Client: The target is an MPN domain-containing protein from a Nitrososphaeria archaeon. The site is a helix and its neighbouring loops, and the binder is a 90-residue minibinder.

Target: MTILFSRVDLNKIIEHCWAEYPYEACGILAGLIRGEEKTVTRIYSTRNTLRSATRYQVDPEEQVRVFEEIEESRLDLIGFYHSHPSFTAQPSGIDEKHAYYPEQSYVIISLMGGEAEVRSYVWRDRFLEEAVQVVE

Starting binder: QFVAQLRLPMKSYLRLARSLRRIAERFARTGERRGELRFRDGDRVFIFRIERDPRTGRFRVVLRTNDPRARVPDSAAYIAALLGAFARRQ

Predicted structure:
């Protein structure tokens, strides 16, 4: 299980996460799924409608618009990202309760300690870590 | 943590969104303040009772569902927010 980012896209995600600090940032990932390899080719920085350092909700109107664009572009929904401004890059019990898409990635960016740490997970009755690779 | 999602696949989400947009458009056109949407995704059934407050114009949603994992109050609030956004674009 592997998720591939371009350096440019991963940098944009991390920049978005810092711009929202100390609140959780969130967004949507699209691209191509080939077996157990996922290639992110588009990122969508979305608004967190909660002003919270520990919780997020993707803006409902924005989520619909992004999903429409993904469908129209004939891309796959790769998954979602969100930041943990003050916690590790591990999913919480709340993240576990909301997991549903067994094929989609849940990417978590921790800003704890002043530097970004990126991890990715897939839901298979529990979160299983998925390898993150960067294509230069 | 992600709080308010119905846990629908993307295509089902878009189908639901289209139905909700039609309801918001109908309320704007006719002045109706109450309606109901029955929505299915596989074996899951969602029944949304939708009311628009005549004083504020805001939507209230009551959700009933056979999905045991549903976060009903959060999901109802999410749908109300989406209806409000669709109404603003009328």
């Amino acid at each position: 299980m592997t998720i591939l980012f371009s350096r440019v896209d991963l940098n944009k995600i991390i920049e978005h996460c810092w711009a929202e600090y100390p609140y959780e940032a969130c967004g949507i990932l699209a691209g191509l799924i080939r077996g157990e390899e996922k290639t992110v080719t588009r990122i969508y920085s979305t608004r967190n409608t909660l002003r919270s350092a520990t919780r997020y909700q993707v803006d409902p109107e924005e989520q619909v618009r992004v999903f429409e664009e993904i469908e129209e572009s004939r891309l796959d929904l790769i998954g979602f990202y969100h930041s943990h401004p003050s916690f590790t890059a591990q999913p919480s019990g709340i993240d576990e309760k909301h997991a549903y898409y067994p094929e989609q990635s849940y990417v978590i960016i921790s800003l704890m300690g002043g530097e970004a740490e990126v991890r990715s997970y897939v839901w298979r009755d529990r979160f299983l870590e998925e390898a993150v690779q960067v294509v230069e | 943590q992600f709080v308010a999602q119905l846990r629908l696949p993307m295509k089902s989400y878009l189908r639901l969104a289209r139905s909700l947009r039609r309801i918001a458009e109908r309320f704007a056109r006719t002045g109706e303040r109450r309606g109901e949407l029955r929505f299915r995704d596989g074996d899951r059934v969602f029944i949304f009772r939708i009311e628009r407050d005549p004083r504020t114009g805001r939507f209230r949603v009551v959700l009933r569902t056979n999905d045991p994992r549903a976060r009903v109050p959060d999901s109802a609030a999410y749908i109300a927010a989406l209806l409000g956004a669709f109404a603003r674009r009328q």

Consultant: Every structure and outcome here is computed rather than measured. Two binder helices lie against that target helix, while the binder's N-terminal tail runs along the loops.

Client: Would swapping the binder's leucine 8 to histidine and leucine 14 to phenylalanine make binding weaker or stronger?

Consultant: Weaker, the prediction says. Position 8 loses its backbone hydrogen bond to target Tyr101. In a different pose, binder Phe14 keeps target Phe67 but trades Glu68 and Glu71 for Ile70 and Leu77.

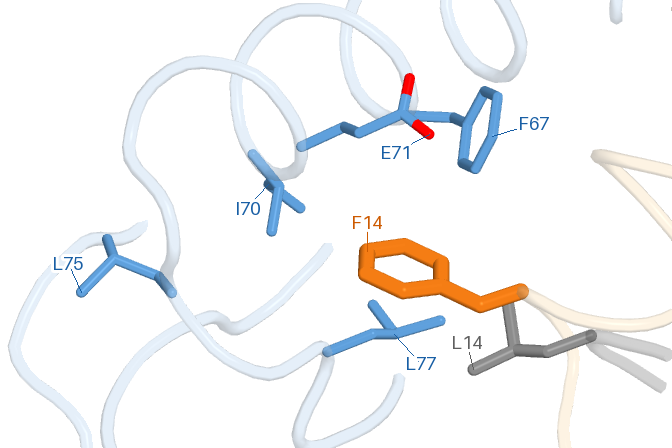
Leucine 14 to phenylalanine, old side chain gray and new orange, with target Phe67, Ile70 and Leu77 in blue. Throughout, dashed lines are the polar contacts of just the one model drawn; the text goes by what most predictions agree on, which may be fewer bonds.

Client: How would glutamine 1 to proline, leucine 14 to phenylalanine, arginine 44 to lysine and arginine 69 to leucine change engagement?

Consultant: Predicted engagement weakens greatly, and no reliable pose emerges. Leucine cannot reproduce binder Arg69's hydrogen bonds to the target backbone at Lys97 and Ala99, but any of the swaps could be responsible.

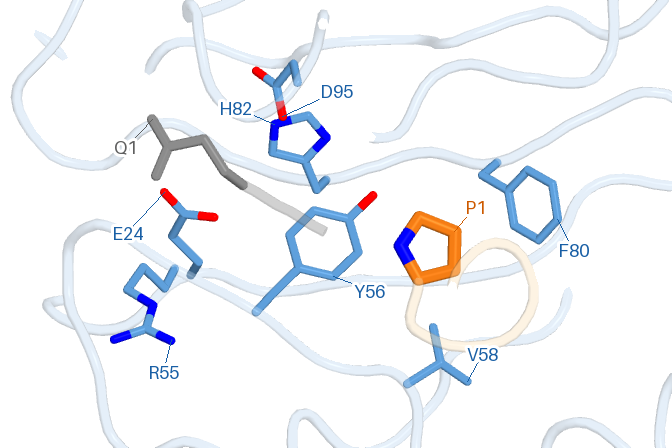
Glutamine 1 to proline, overlaid on the earlier pose near target Glu24, Tyr56 and Asp95.

Client: Can a candidate with glutamine 1 to serine and arginine 7 to glycine out-bind the start?

Consultant: Yes, it is predicted to, and it becomes the working design. Binder Ser1 keeps only a backbone bond to target Thr54. Position 7 largely releases target Tyr100, and binder Arg69 settles against that ring. Smaller side chains may let the tail sit more comfortably.

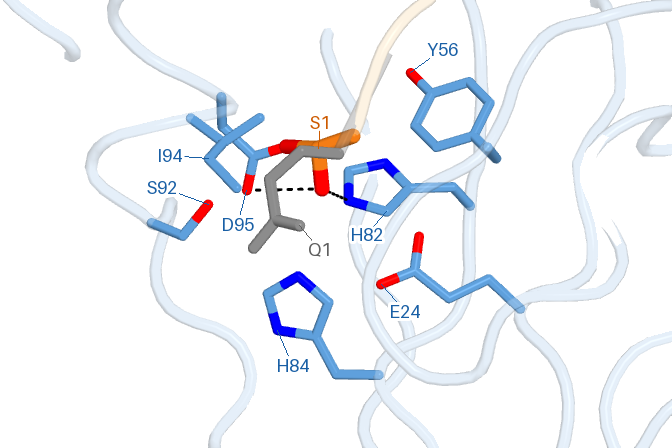
Glutamine 1 to serine, near target Glu24, Tyr56 and Ser92.

Client: What happens with serine 1 to glycine, leucine 6 to asparagine and methionine 10 to leucine?

Consultant: Modelled binding gets weaker. The tail loses its backbone bonds to target Thr54 and Tyr101. Binder Leu10 also misses target Leu77, which the longer methionine reaches.

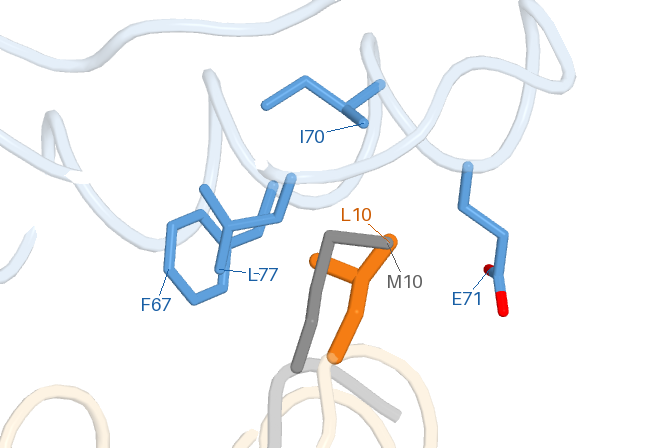
Methionine 10 to leucine, with target Phe67, Ile70, Glu71 and Leu77.

Client: Would serine 1 to threonine, glycine 7 to isoleucine and leucine 82 to lysine bind weaker or stronger?

Consultant: Much weaker, by prediction. Binder Lys82 hydrogen-bonds to the backbone of target Pro60 but gives up Val64, and a charge probably suits that nonpolar patch poorly. Position 1 also loses its backbone bond.

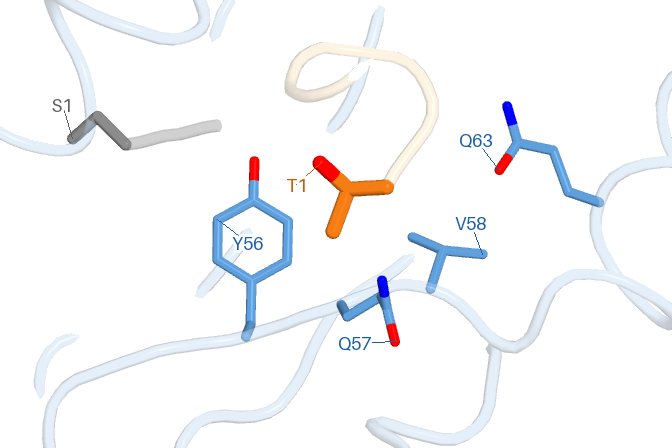
Serine 1 to threonine, near target Tyr56, Gln57 and Val58.

Client: How would methionine 10 to glutamine and arginine 44 to glutamate change engagement?

Consultant: They weaken it in the model. Binder Gln10 bonds to the backbone of target Phe67 but loses Ile70 and Glu71. Binder Arg44 only grazes the target beforehand, so lost packing at position 10 seems the likelier cause.

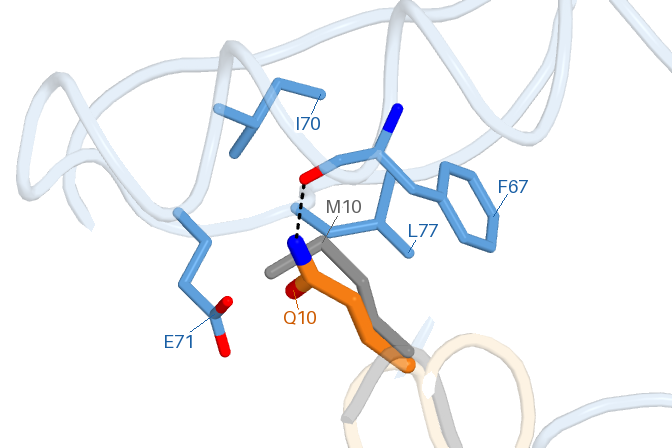
Methionine 10 to glutamine, with target Phe67, Ile70 and Glu71.

Client: Can phenylalanine 2 to proline, alanine 4 to glycine and phenylalanine 86 to tryptophan beat the working design?

Consultant: Yes, predicted binding improves, and all three carry forward. Both phenylalanines only brush the target. Binder Pro2 now rests against target Phe80 and Tyr101, with a backbone bond to the latter, and the larger Trp86 covers target Val64. Position 4 makes no lasting contact.

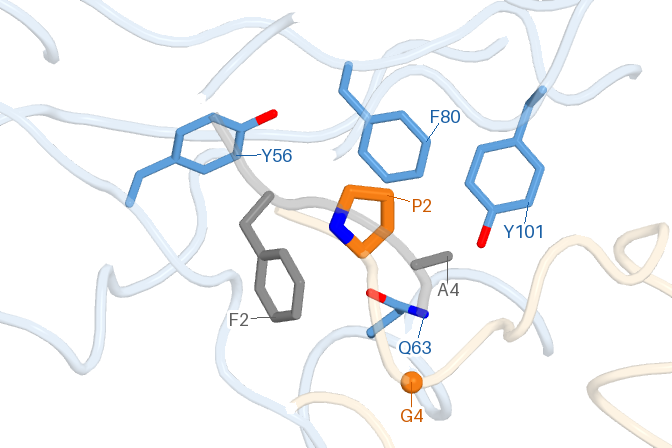
Phenylalanine 2 to proline and alanine 4 to glycine, near target Tyr56, Phe80 and Tyr101.

Client: What happens with leucine 14 to methionine, arginine 44 to alanine, tyrosine 78 to leucine and leucine 82 to valine?

Consultant: Computed binding gets far weaker, and the pose shifts. Lacking tyrosine's hydroxyl, binder Leu78 loses the hydrogen bonds to target Gln63 and the Val58 backbone. Position 14 lets go of target Glu71, and position 82 of target Glu61.

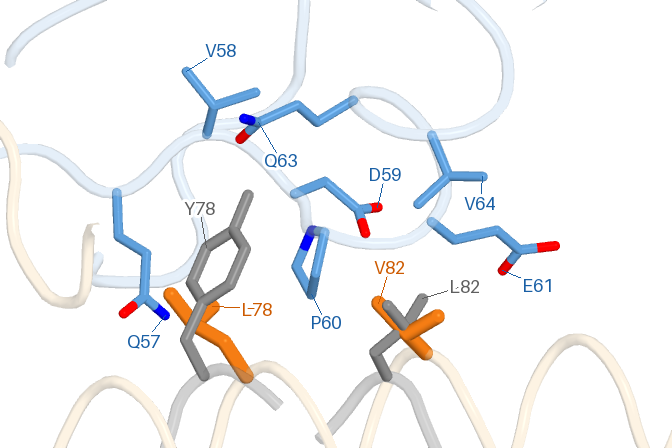
Tyrosine 78 to leucine and leucine 82 to valine, with target Val58, Pro60, Gln63 and Val64.

Client: Would proline 2 to isoleucine, leucine 6 to phenylalanine, arginine 69 to lysine and arginine 71 to leucine bind weaker or stronger?

Consultant: Probably neither; the predictions are roughly equal, so the working design stays. Position 2 moves to target Tyr56 and His98, and position 71 releases target Lys97. New hydrogen bonds from binder Ser1 to target Glu24 and Ser92 may compensate.

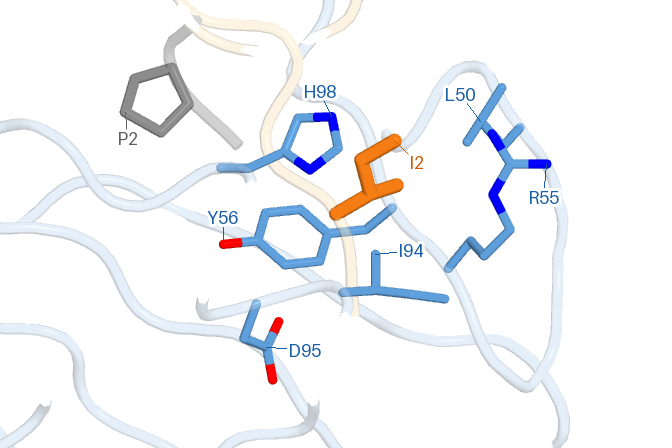
Proline 2 to isoleucine, near target Tyr56 and His98.

Client: How would leucine 8 to lysine, leucine 14 to lysine and arginine 69 to threonine change engagement?

Consultant: Predicted engagement drops sharply, with no trustworthy pose to inspect. Binder Leu14 normally lies against target Phe67, where a charge may be unwelcome despite the nearby glutamates.

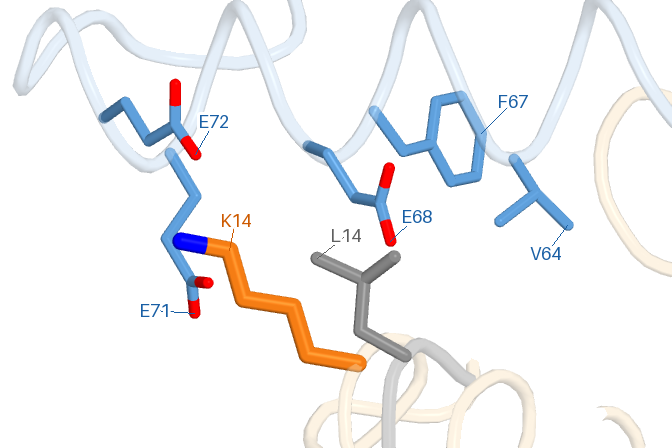
Leucine 14 to lysine, overlaid on the earlier pose near target Phe67, Glu68 and Glu71.

Client: Can serine 1 to leucine, arginine 44 to glutamine, arginine 69 to lysine and leucine 82 to isoleucine out-bind the working design?

Consultant: No, this candidate is predicted to fall far short. Binder Ile82 keeps target Val64 but loses Pro60 and Glu61, suggesting that shape matters as well as hydrophobicity. Position 1 also loses its backbone pairing with target Tyr56, though binder Val3 takes that up.

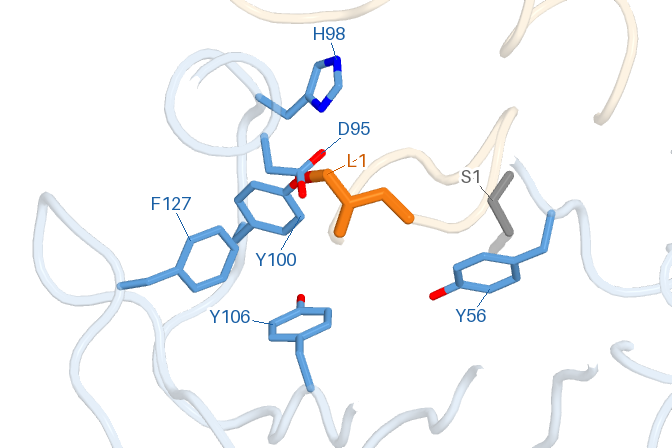
Serine 1 to leucine, near target Tyr56, Asp95, His98 and Tyr100.

Client: What happens with glycine 7 to isoleucine and leucine 14 to valine?

Consultant: Binding is expected to weaken. Binder Ile7 gains contact with target Tyr100, but the shorter Val14 cannot reach target Glu71. Binder Tyr78 also loses its bond to the target backbone.

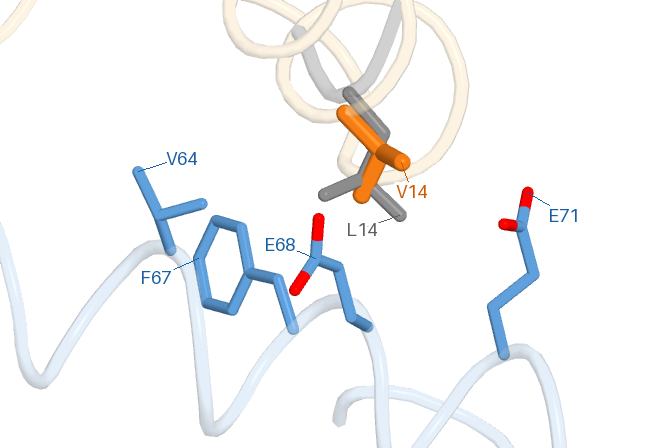
Leucine 14 to valine, with target Phe67, Glu68 and Glu71.

Client: Would serine 1 to leucine, proline 2 to lysine and tyrosine 13 to glutamine bind weaker or stronger?

Consultant: Far weaker, in the model. Binder Lys2 abandons proline's contacts with target Phe80 and Tyr101, and binder Tyr78 loosens its hold. Binder Gln13 stays on target Phe67 and bonds to Tyr101, apparently too little to compensate.

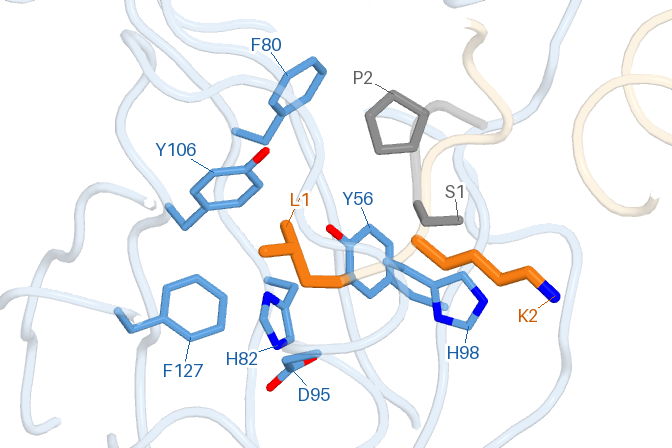
Serine 1 to leucine and proline 2 to lysine, near target Tyr56, Phe80 and Asp95.

Client: How would leucine 8 to glutamine, arginine 44 to histidine and tyrosine 78 to glutamine change engagement?

Consultant: Computed engagement weakens greatly, and the pose moves. Binder Gln78 still touches target Gln57 and Pro60 but makes neither of tyrosine's hydrogen bonds. Polarity alone seems insufficient without the ring's reach.

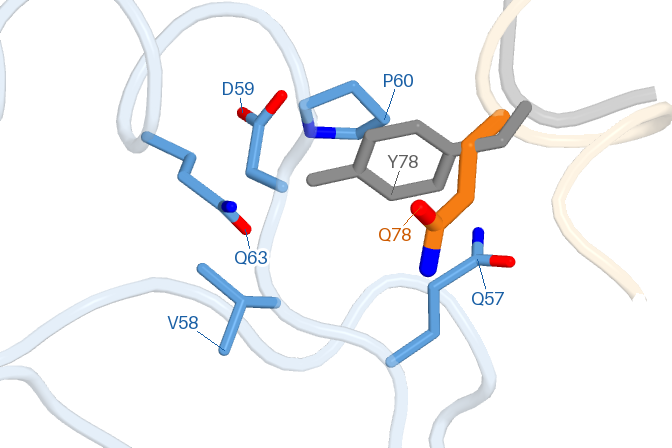
Tyrosine 78 to glutamine, with target Gln57, Val58, Pro60 and Gln63.

Client: Can glutamine 5 to methionine, glycine 7 to methionine and leucine 82 to valine beat the working design?

Consultant: No, predicted binding falls far short. In a shifted pose, the methionines find target Val58, Phe80, Tyr100 and Tyr101. But binder Val82 holds only target Pro60, and losing Glu61 and Val64 may outweigh those contacts.

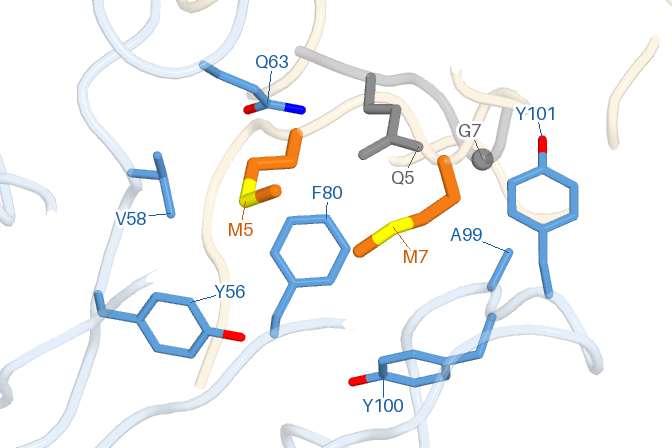
Glutamine 5 to methionine and glycine 7 to methionine, near target Val58, Phe80, Tyr100 and Tyr101.

Client: What happens with tyrosine 13 to phenylalanine, arginine 64 to glutamate, alanine 70 to valine and alanine 81 to methionine?

Consultant: Predicted binding improves, and these swaps are kept. Without the hydroxyl, binder Phe13 adds target Gln63 and Val64 to its Phe67 contact. Binder Met81 reaches target Thr49 and Pro60, where alanine merely skims the latter. Fuller packing is a plausible cause, since the other two swaps scarcely meet the target.

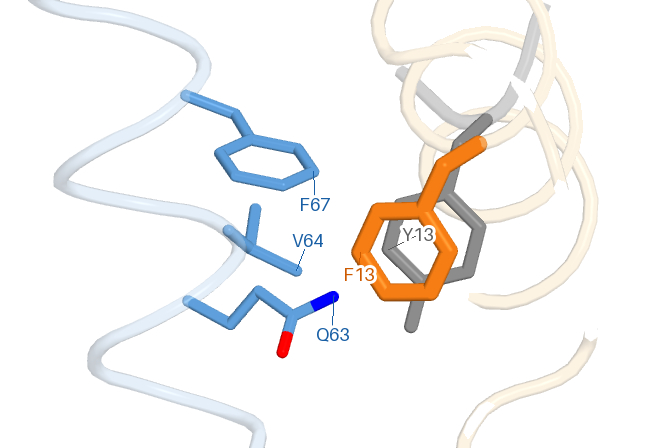
Tyrosine 13 to phenylalanine, with target Gln63, Val64 and Phe67.

Client: Which design comes out best overall?

Consultant: That last candidate, which has a confidently modelled interface and is predicted to bind far better than the start: SPVGQLGLPMKSFLRLARSLRRIAERFARTGERRGELRFRDGDRVFIFRIERDPRTGRFRVVLETNDPRVRVPDSAAYIAMLLGAWARRQ

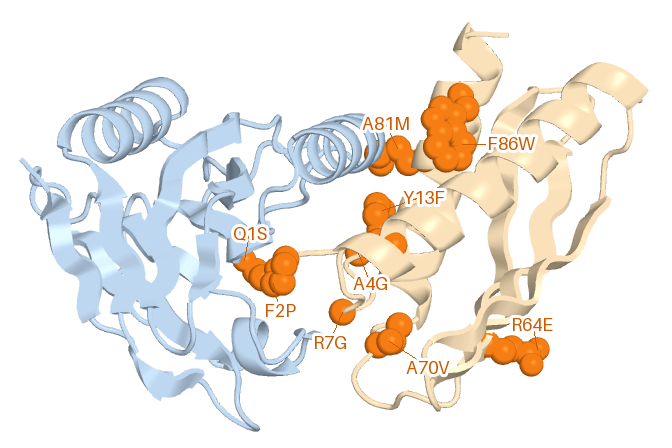
The final complex, target pale blue and binder pale orange, with side chains changed from the start as orange spheres.

Client: So what does this target want from a binder?

Consultant: The predictions favor nonpolar cover over target Pro60, Val64 and Phe67. On the binder's first helix, that means a long Met10, an aromatic Phe13 and Leu14, with Arg21 forming a salt bridge to target Glu68. On its second, they favor Tyr78 for both ring and hydroxyl, Leu82 for shape, and the bulky Met81 and Trp86, with Arg89 pairing with target Glu61. The tail's contacts vary, but it fares well with compact Ser1, Pro2 and Gly7, and with Val3 pairing backbones with target Tyr56.

Because the swaps come in groups, each preference is an inference. Still, the predictions argue against polar or charged residues at binder positions 10, 14 and 82, valine at 14, valine or isoleucine at 82, and giving up Tyr78's hydrogen bonds.